# Mutating a minibinder against a bacterial nucleoside hydrolase domain protein

The target is a bacterial inosine/uridine-preferring nucleoside hydrolase domain-containing protein.

Target sequence: MIIDSDANNELDDQHAIAYALFNGDLFDVEGITVNKTHSGGDIDEQYAEAVRVVKLCNLFPQMPVYKGANGNYSDIIEHIDEDNFDGADAVNFIIERAKAEVGSKLLIVPIGKLTNIALAIKKDPSIIPMIRVLWLGTNYPDKGEYNFDNDIAAVNAVLDSKVEFEIAVVGYESSTGTASVQASTKEIRELMPGKGPHITNPVEGRHGGEFSCFGDYSINLFENTKNTHRALYDMAAVTIVKNPSWAIPDTIGAPKFVDDHWVKRPNNTRKIIIWDNFKQKNIMDDFYKTMNDYKLAE

Starting binder sequence: SQEERDYRDFERRIEAFAAEAEARIQNDPSFTLDQLFAALRAFRGRFPGQLTRRMLFLFYDYARALVAAFYGAR

Computed backbone of the complex, before any changes:
Amino acid sequence: MIIDSDANNELDDQHAIAYALFNGDLFDVEGITVNKTHSGGDIDEQYAEAVRVVKLCNLFPQMPVYKGANGNYSDIIEHIDEDNFDGADAVNFIIERAKAEVGSKLLIVPIGKLTNIALAIKKDPSIIPMIRVLWLGTNYPDKGEYNFDNDIAAVNAVLDSKVEFEIAVVGYESSTGTASVQASTKEIRELMPGKGPHITNPVEGRHGGEFSCFGDYSINLFENTKNTHRALYDMAAVTIVKNPSWAIPDTIGAPKFVDDHWVKRPNNTRKIIIWDNFKQKNIMDDFYKTMNDYKLAE
Amino acid sequence: SQEERDYRDFERRIEAFAAEAEARIQNDPSFTLDQLFAALRAFRGRFPGQLTRRMLFLFYDYARALVAAFYGAR
Repeated sequence: MIIDSDANNELDDQHAIAYALFNGDLFDVEGITVNKTHSGGDIDEQYAEAVRVVKLCNLFPQMPVYKGANGNYSDIIEHIDEDNFDGADAVNFIIERAKAEVGSKLLIVPIGKLTNIALAIKKDPSIIPMIRVLWLGTNYPDKGEYNFDNDIAAVNAVLDSKVEFEIAVVGYESSTGTASVQASTKEIRELMPGKGPHITNPVEGRHGGEFSCFGDYSINLFENTKNTHRALYDMAAVTIVKNPSWAIPDTIGAPKFVDDHWVKRPNNTRKIIIWDNFKQKNIMDDFYKTMNDYKLAE
Repeated sequence: SQEERDYRDFERRIEAFAAEAEARIQNDPSFTLDQLFAALRAFRGRFPGQLTRRMLFLFYDYARALVAAFYGAR
């Protein structure tokens, strides 16, 4: 598994990364790639936050983190044949790991914009049968969504590539998507103190302060929102890899995004899976259990 | 610039919408999460083809905050 993250955007990426790393008996996380979205600063700040989370999970430096695209797909593809194109480190890592997989496809879980995945497919189309992509994105069947709007051209490139593609919908405009997986700041404050491995050298948080475990950093992240609740969108998408009963899949003919709307194509022989109806209680219970009973890969 | 003036106009409009939505969240126990989502869709729908990327991302910031406020009030 590779997680492709805009780690410094909000607080949800950090929880998805930690959840995946703390299920190290189930997930073979081979690395983390980063991308830049509208919020959270440039690619260096996204990289720094992902490294910070890996350190707090006690997996630095053995868990690799690679810088991906700072710009967008349509601007980068003209440079794809250059050795140092925008996102080359992350894109080349994805291609390398896709070709190294034996007996199964490499799972890629993008929780930001799709730019790095679209670039990898564009640079080396031979990886298409070697990977599957579970993306956190869209308000499908409605237009919009943060990750989607960050790079629409990348979404269309992945849809057109025939890669095995699944979408965990966000659903800002519905009560059933990953937006429904709301975490209480009060519960975080009560359940997360001291959770995860304890590291020798404290890590400075993105909001300041020093932390020796992920659990204490989680509390800091939530308290800096000044909200009573925040959705753990990205973590919810990772949880269905562990247990597919925690959402409802719908297999559809791959749609197309044209101008300002989705065009449904029910007769399209290329199928994708839409995941919706996320089971917030089951997901949050497993999140807290995972933080309490964490397992690191060796 | 016209782009900056349009952004500031949008900012003013979404601030007013968010203040009204938050007042409903806090003061109307019958106001539902589905009604909040419908209000968000209606607000965005007032700007067909007129939202820049900068405006869209501001909208998403407010949408996340309002949803969080709803869960806090219920």

All structures and effects on binding described here are computed predictions, not laboratory measurements.

1. With the starting binder as parent, F37S/Y60V/Y71N is predicted to be damaging. The parent's F37 lies against the target's Y172–S175 loop, its Y60 hydrogen-bonds to target D149 and the E145 backbone, and its Y71 meets target Q182 and H229. Losing so much aromatic surface is a plausible cause, but the mutant cannot be placed reliably and no single mutation can be blamed.

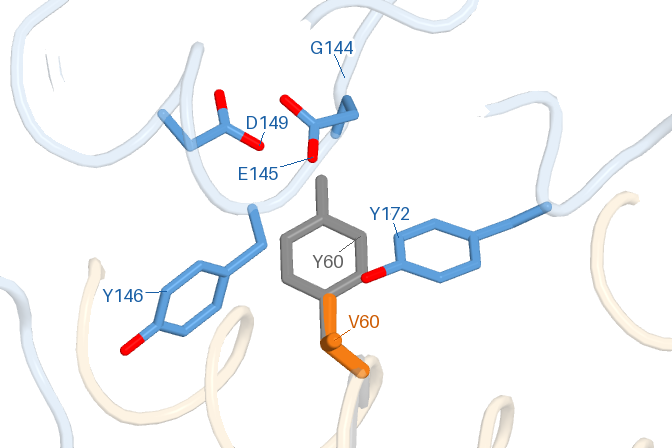
Y60V on the parent's pose near target E145, Y146, D149 and Y172, with the old side chain gray, the new one orange and target residues blue. Throughout, dashed lines are the polar contacts of just the one model drawn; a bond that most other predictions lack is treated as absent in the text.

2. F57R is predicted to be damaging. On binder helix 3, F57 nestles against target H38, Y146, D149 and N150. The mutant's binding mode is uncertain, but a flexible, charged arginine probably fits this patch less well than a flat ring, despite the nearby aspartate.

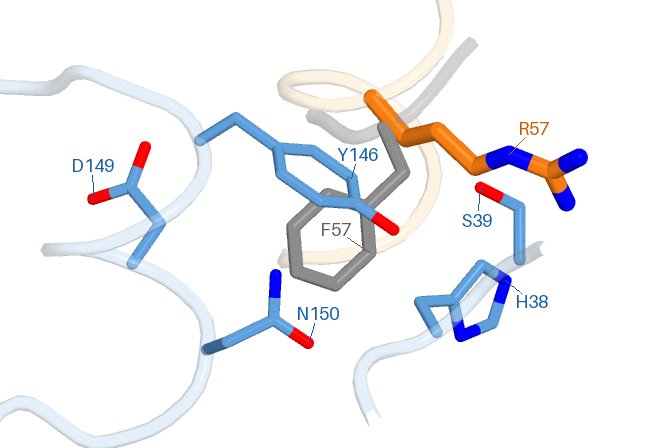
F57R beside target H38, Y146, D149 and N150.

3. D34M, on helix 2, is predicted to be damaging. The parent's aspartate only grazes target S175, and the mutant has no dependable placement, so the contacts do not explain the result.

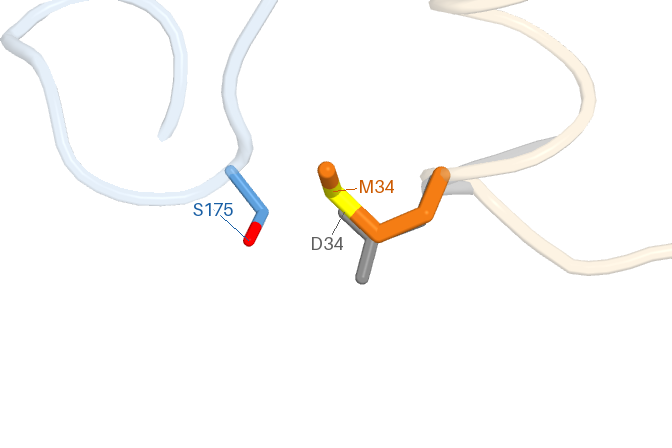
D34M on the parent's pose, next to target S175.

4. The prediction for F57Q is that it is damaging. Glutamine could offer hydrogen bonds to target H38, D149 or N150, yet no convincing arrangement emerges. Since it is neutral, added charge alone seems not to explain this position's sensitivity.

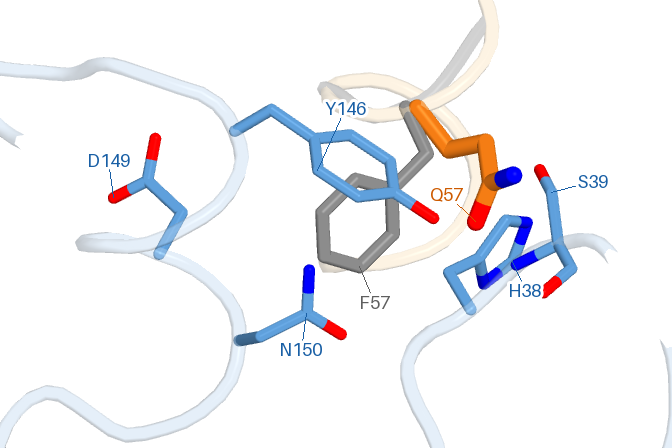
F57Q on the parent's pose, among target H38, Y146, D149 and N150.

5. F37M is predicted to be tolerated, with no appreciable change, and the parent is kept. Methionine might replace the ring's hydrophobic contact with the target's Y172–S175 loop, or that contact may matter little. The mutant's placement is too uncertain to decide.

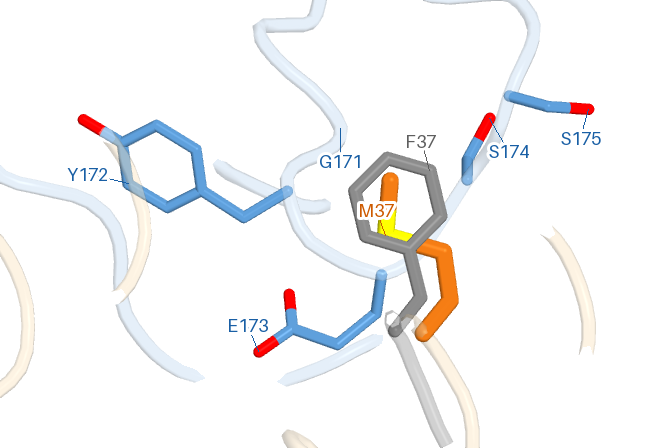
F37M beside target residues G171 to S175.

6. F57Y is predicted to be damaging. Tyrosine adds only a hydroxyl to the ring facing target H38, Y146, D149 and N150, yet the complex is no longer modelled with confidence. The site appears to select phenylalanine's particular size and nonpolar edge.

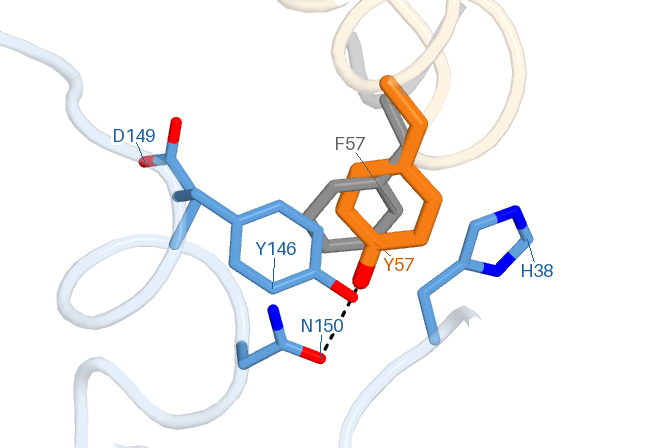
F57Y with target H38, Y146, D149 and N150.

7. On helix 2, R44N is predicted to be tolerated, but brings no gain and is not retained. The parent's arginine forms a salt bridge with target D149 while lying against the like-charged target K143. Asparagine makes no lasting contact, so the lost attraction and relieved repulsion may cancel.

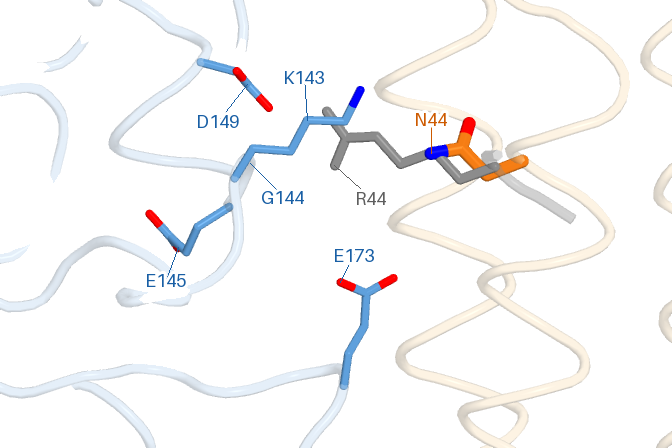
R44N near target K143, D149 and E173.

8. Together, D34N/F37N/F57I are predicted to be damaging. They alter a marginal contact with target S175 and remove the rings facing the target's Y172–S175 loop and Y146 patch, leaving the binding mode unresolved. Earlier mutants make F57I a suspect, although its effect is not isolated.

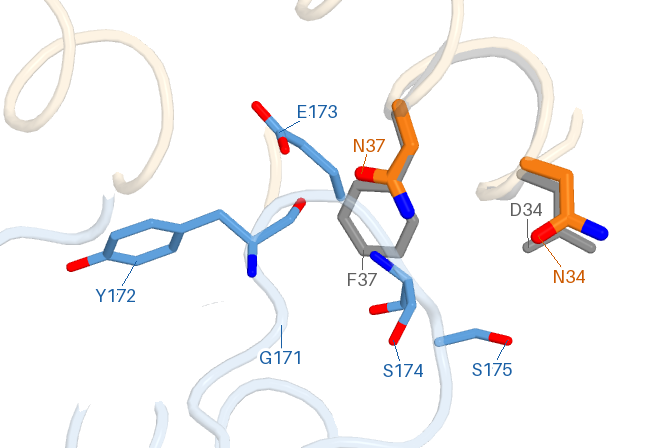
F37N and D34N on the parent's pose, beside target G171 to S175.

9. F37G/R54D/A63R is predicted to be strongly advantageous and becomes the parent. Binder D54 hydrogen-bonds to target H38, which arginine only brushed. Where alanine made no stable contact, binder R63 forms a salt bridge with target E173, rests on Y172 and hydrogen-bonds to the G144 backbone. Glycine gives up the packing of binder F37, perhaps making room for this arginine. Elsewhere, binder L33 extends to target E173 and S174, and binder Y71 to target S180, while binder R41 and Y60 lose hydrogen bonds to the target backbone. The gain belongs to the combination.

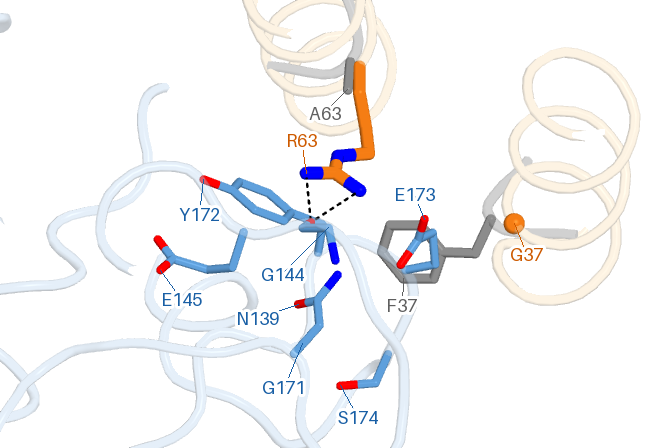
F37G and A63R with target G144, Y172 and E173.

10. Y71H is predicted to be severely damaging. Near the end of helix 3, the parent's tyrosine lies against target S180 and Q182. Histidine holds no contact there, possibly because its smaller ring cannot cover that surface. The binder also shifts, and its R44 stops packing against target K143.

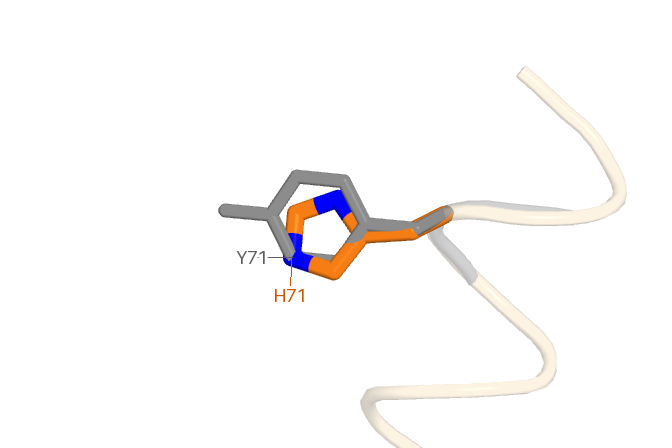
Y71H with the parent laid onto the mutant's pose and no target residue near enough to draw.

11. In the loop preceding helix 3, P48E is predicted to be advantageous and is carried forward. Proline has no persistent contact, whereas glutamate forms a salt bridge with target K143. That attraction apparently outweighs the nearby negative charge of target D260.

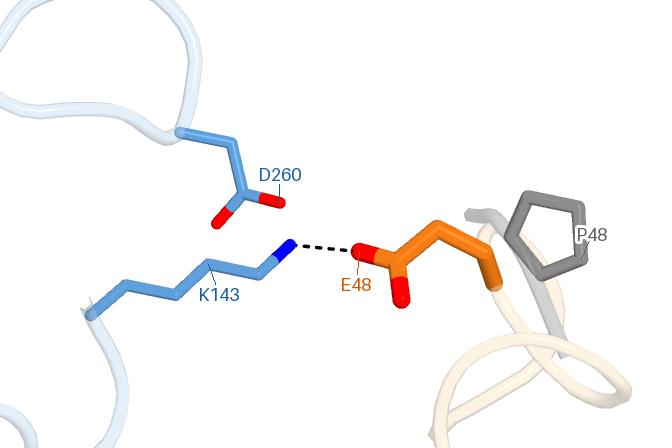
P48E with target K143 and D260.

12. Y71Q is predicted to be severely damaging. The ring that rests on target S180 and Q182 is gone, and the mutant cannot be positioned reliably. As with histidine, hydrogen-bonding ability seems no substitute for tyrosine's broad surface.

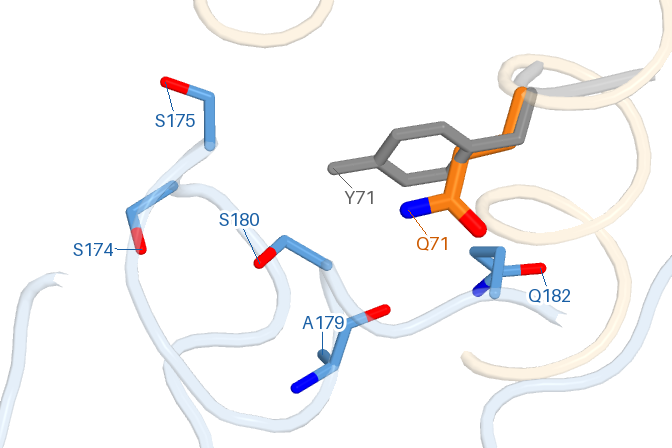
Y71Q on the parent's pose, near target S180 and Q182.

13. R64G is predicted to be tolerated, about level with the parent, which is kept. The arginine on helix 3 pairs with target E10 but sits near target R230, whereas glycine merely skims target Y233. A salt bridge beside a like charge may be worth little overall. Packing between binder R44 and target K143 also disappears.

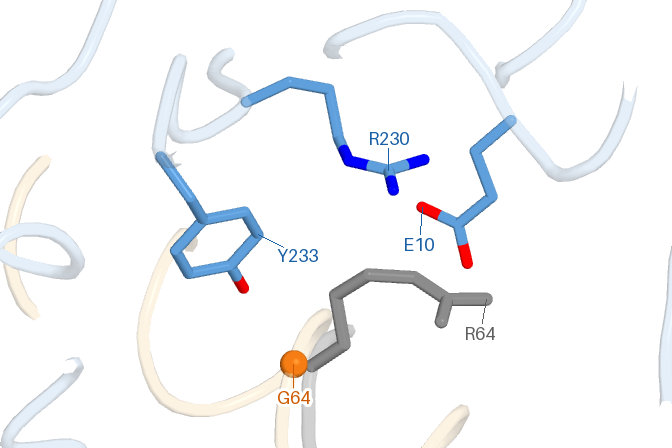
R64G with target E10, R230 and Y233.

14. The mutations R63A/V67I/Y71R are predicted to be damaging. Alanine surrenders the contacts with target G144, Y172 and E173. Isoleucine presses against target Y172 and E173, where valine made little contact. Binder R71 still meets target S180 and Q182 and adds hydrogen bonds to the target backbone at Y172, S174 and A179, while binder R41 pairs with target E173. These plausible new contacts leave the loss unexplained.

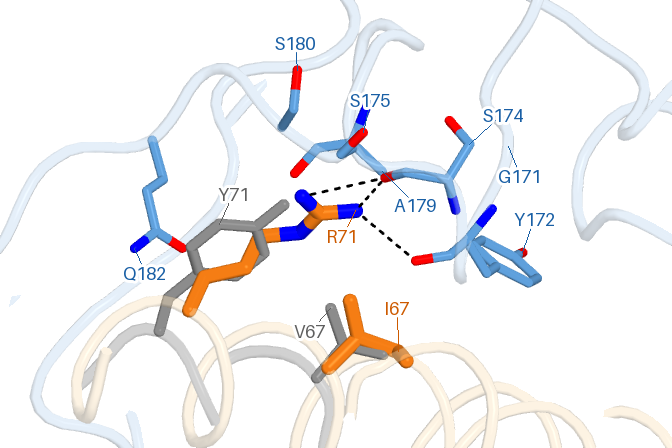
Y71R and V67I near target Y172, S174, A179, S180 and Q182.

15. L33K/D54Y/F57T is predicted to be highly damaging. It puts a charge where leucine lay along target E173–S175, replaces the aspartate bonded to target H38 with a bulky ring, and shrinks the side chain facing target Y146. Any of these could contribute, and the mutant has no trustworthy pose to inspect.

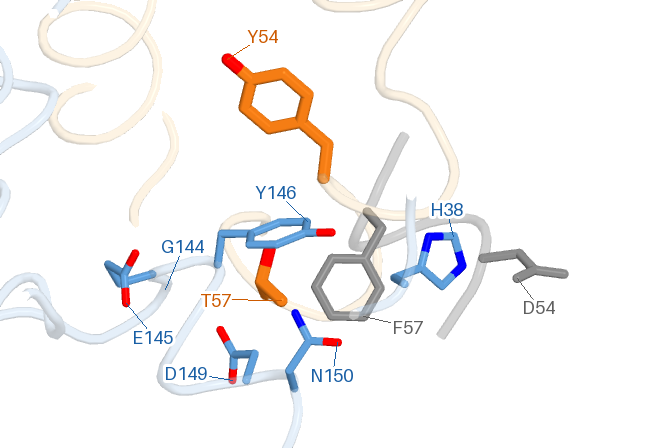
F57T and D54Y on the parent's pose, near target H38, Y146, D149 and N150.

16. Alone, R63A is predicted to be tolerated, changing little, and the parent keeps its arginine. Its contacts with target G144, Y172 and E173 vanish, but binder R41 forms a salt bridge with E173, and binder Y60 and R64 settle against Y172, which may compensate. The damage in mutant 14 therefore probably involves V67I, Y71R or their combination with R63A.

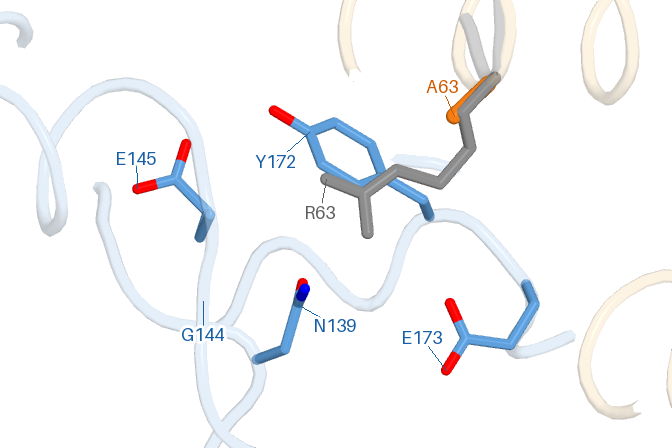
R63A beside target G144, Y172 and E173.

17. A68D, on helix 3, is predicted to be advantageous and is adopted. Alanine scarcely reaches target Q182 and H229. Aspartate hydrogen-bonds to target Q182, lies against N227 and H229, and forms a salt bridge with R230, so a short acid seems to suit this polar, basic patch. The backbone of binder A65 also gains a hydrogen bond to target N227, and binder V67 packs against target Y172.

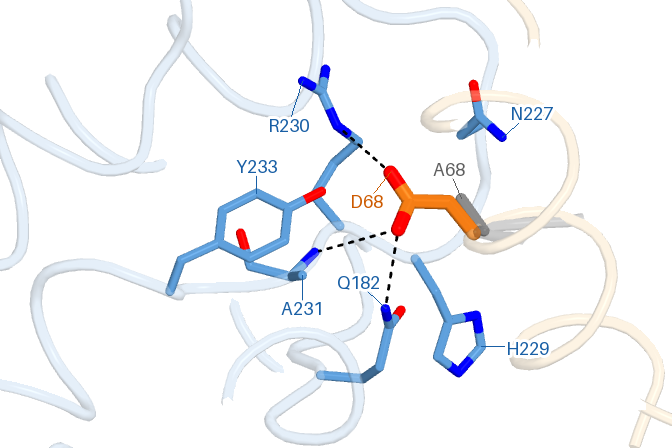
A68D with target Q182, N227, H229 and R230.

The best design carries F37G/P48E/R54D/A63R/A68D, a set predicted to be strongly advantageous over the start.

Final binder sequence: SQEERDYRDFERRIEAFAAEAEARIQNDPSFTLDQLGAALRAFRGRFEGQLTRDMLFLFYDYRRALVDAFYGAR

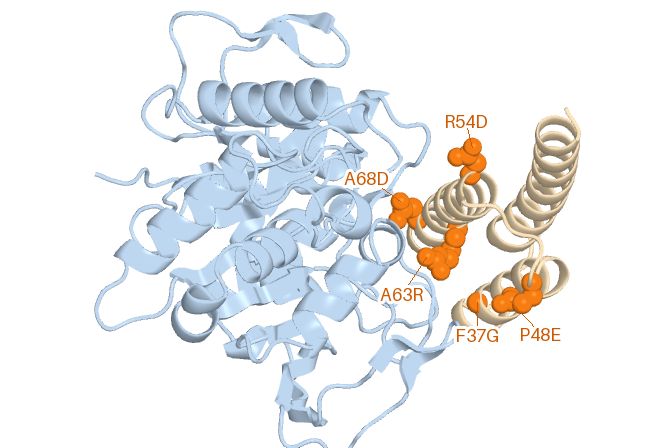
The final complex, with the target pale blue, the binder pale orange and side chains that differ from the start as orange spheres.

The predictions favor a binder anchored by aromatic side chains on helix 3: phenylalanine at 57 against target H38, Y146, D149 and N150, and tyrosine at 71 against target S180 and Q182. Binder Y60 packs and hydrogen-bonds at target E145 and D149, although it is never mutated alone.

Around these anchors, the predictions favor acids facing the target's basic residues, with glutamate at 48 for K143 and aspartate at 68 for R230. Binder G37, D54 and R63 are favored as a group, though R63 can revert with little effect. The binder's arginines at 44 and 64, each facing mixed charges, also appear individually dispensable. The changes to avoid are replacing binder F57, even with tyrosine, putting a smaller polar residue at 71, and placing methionine at 34.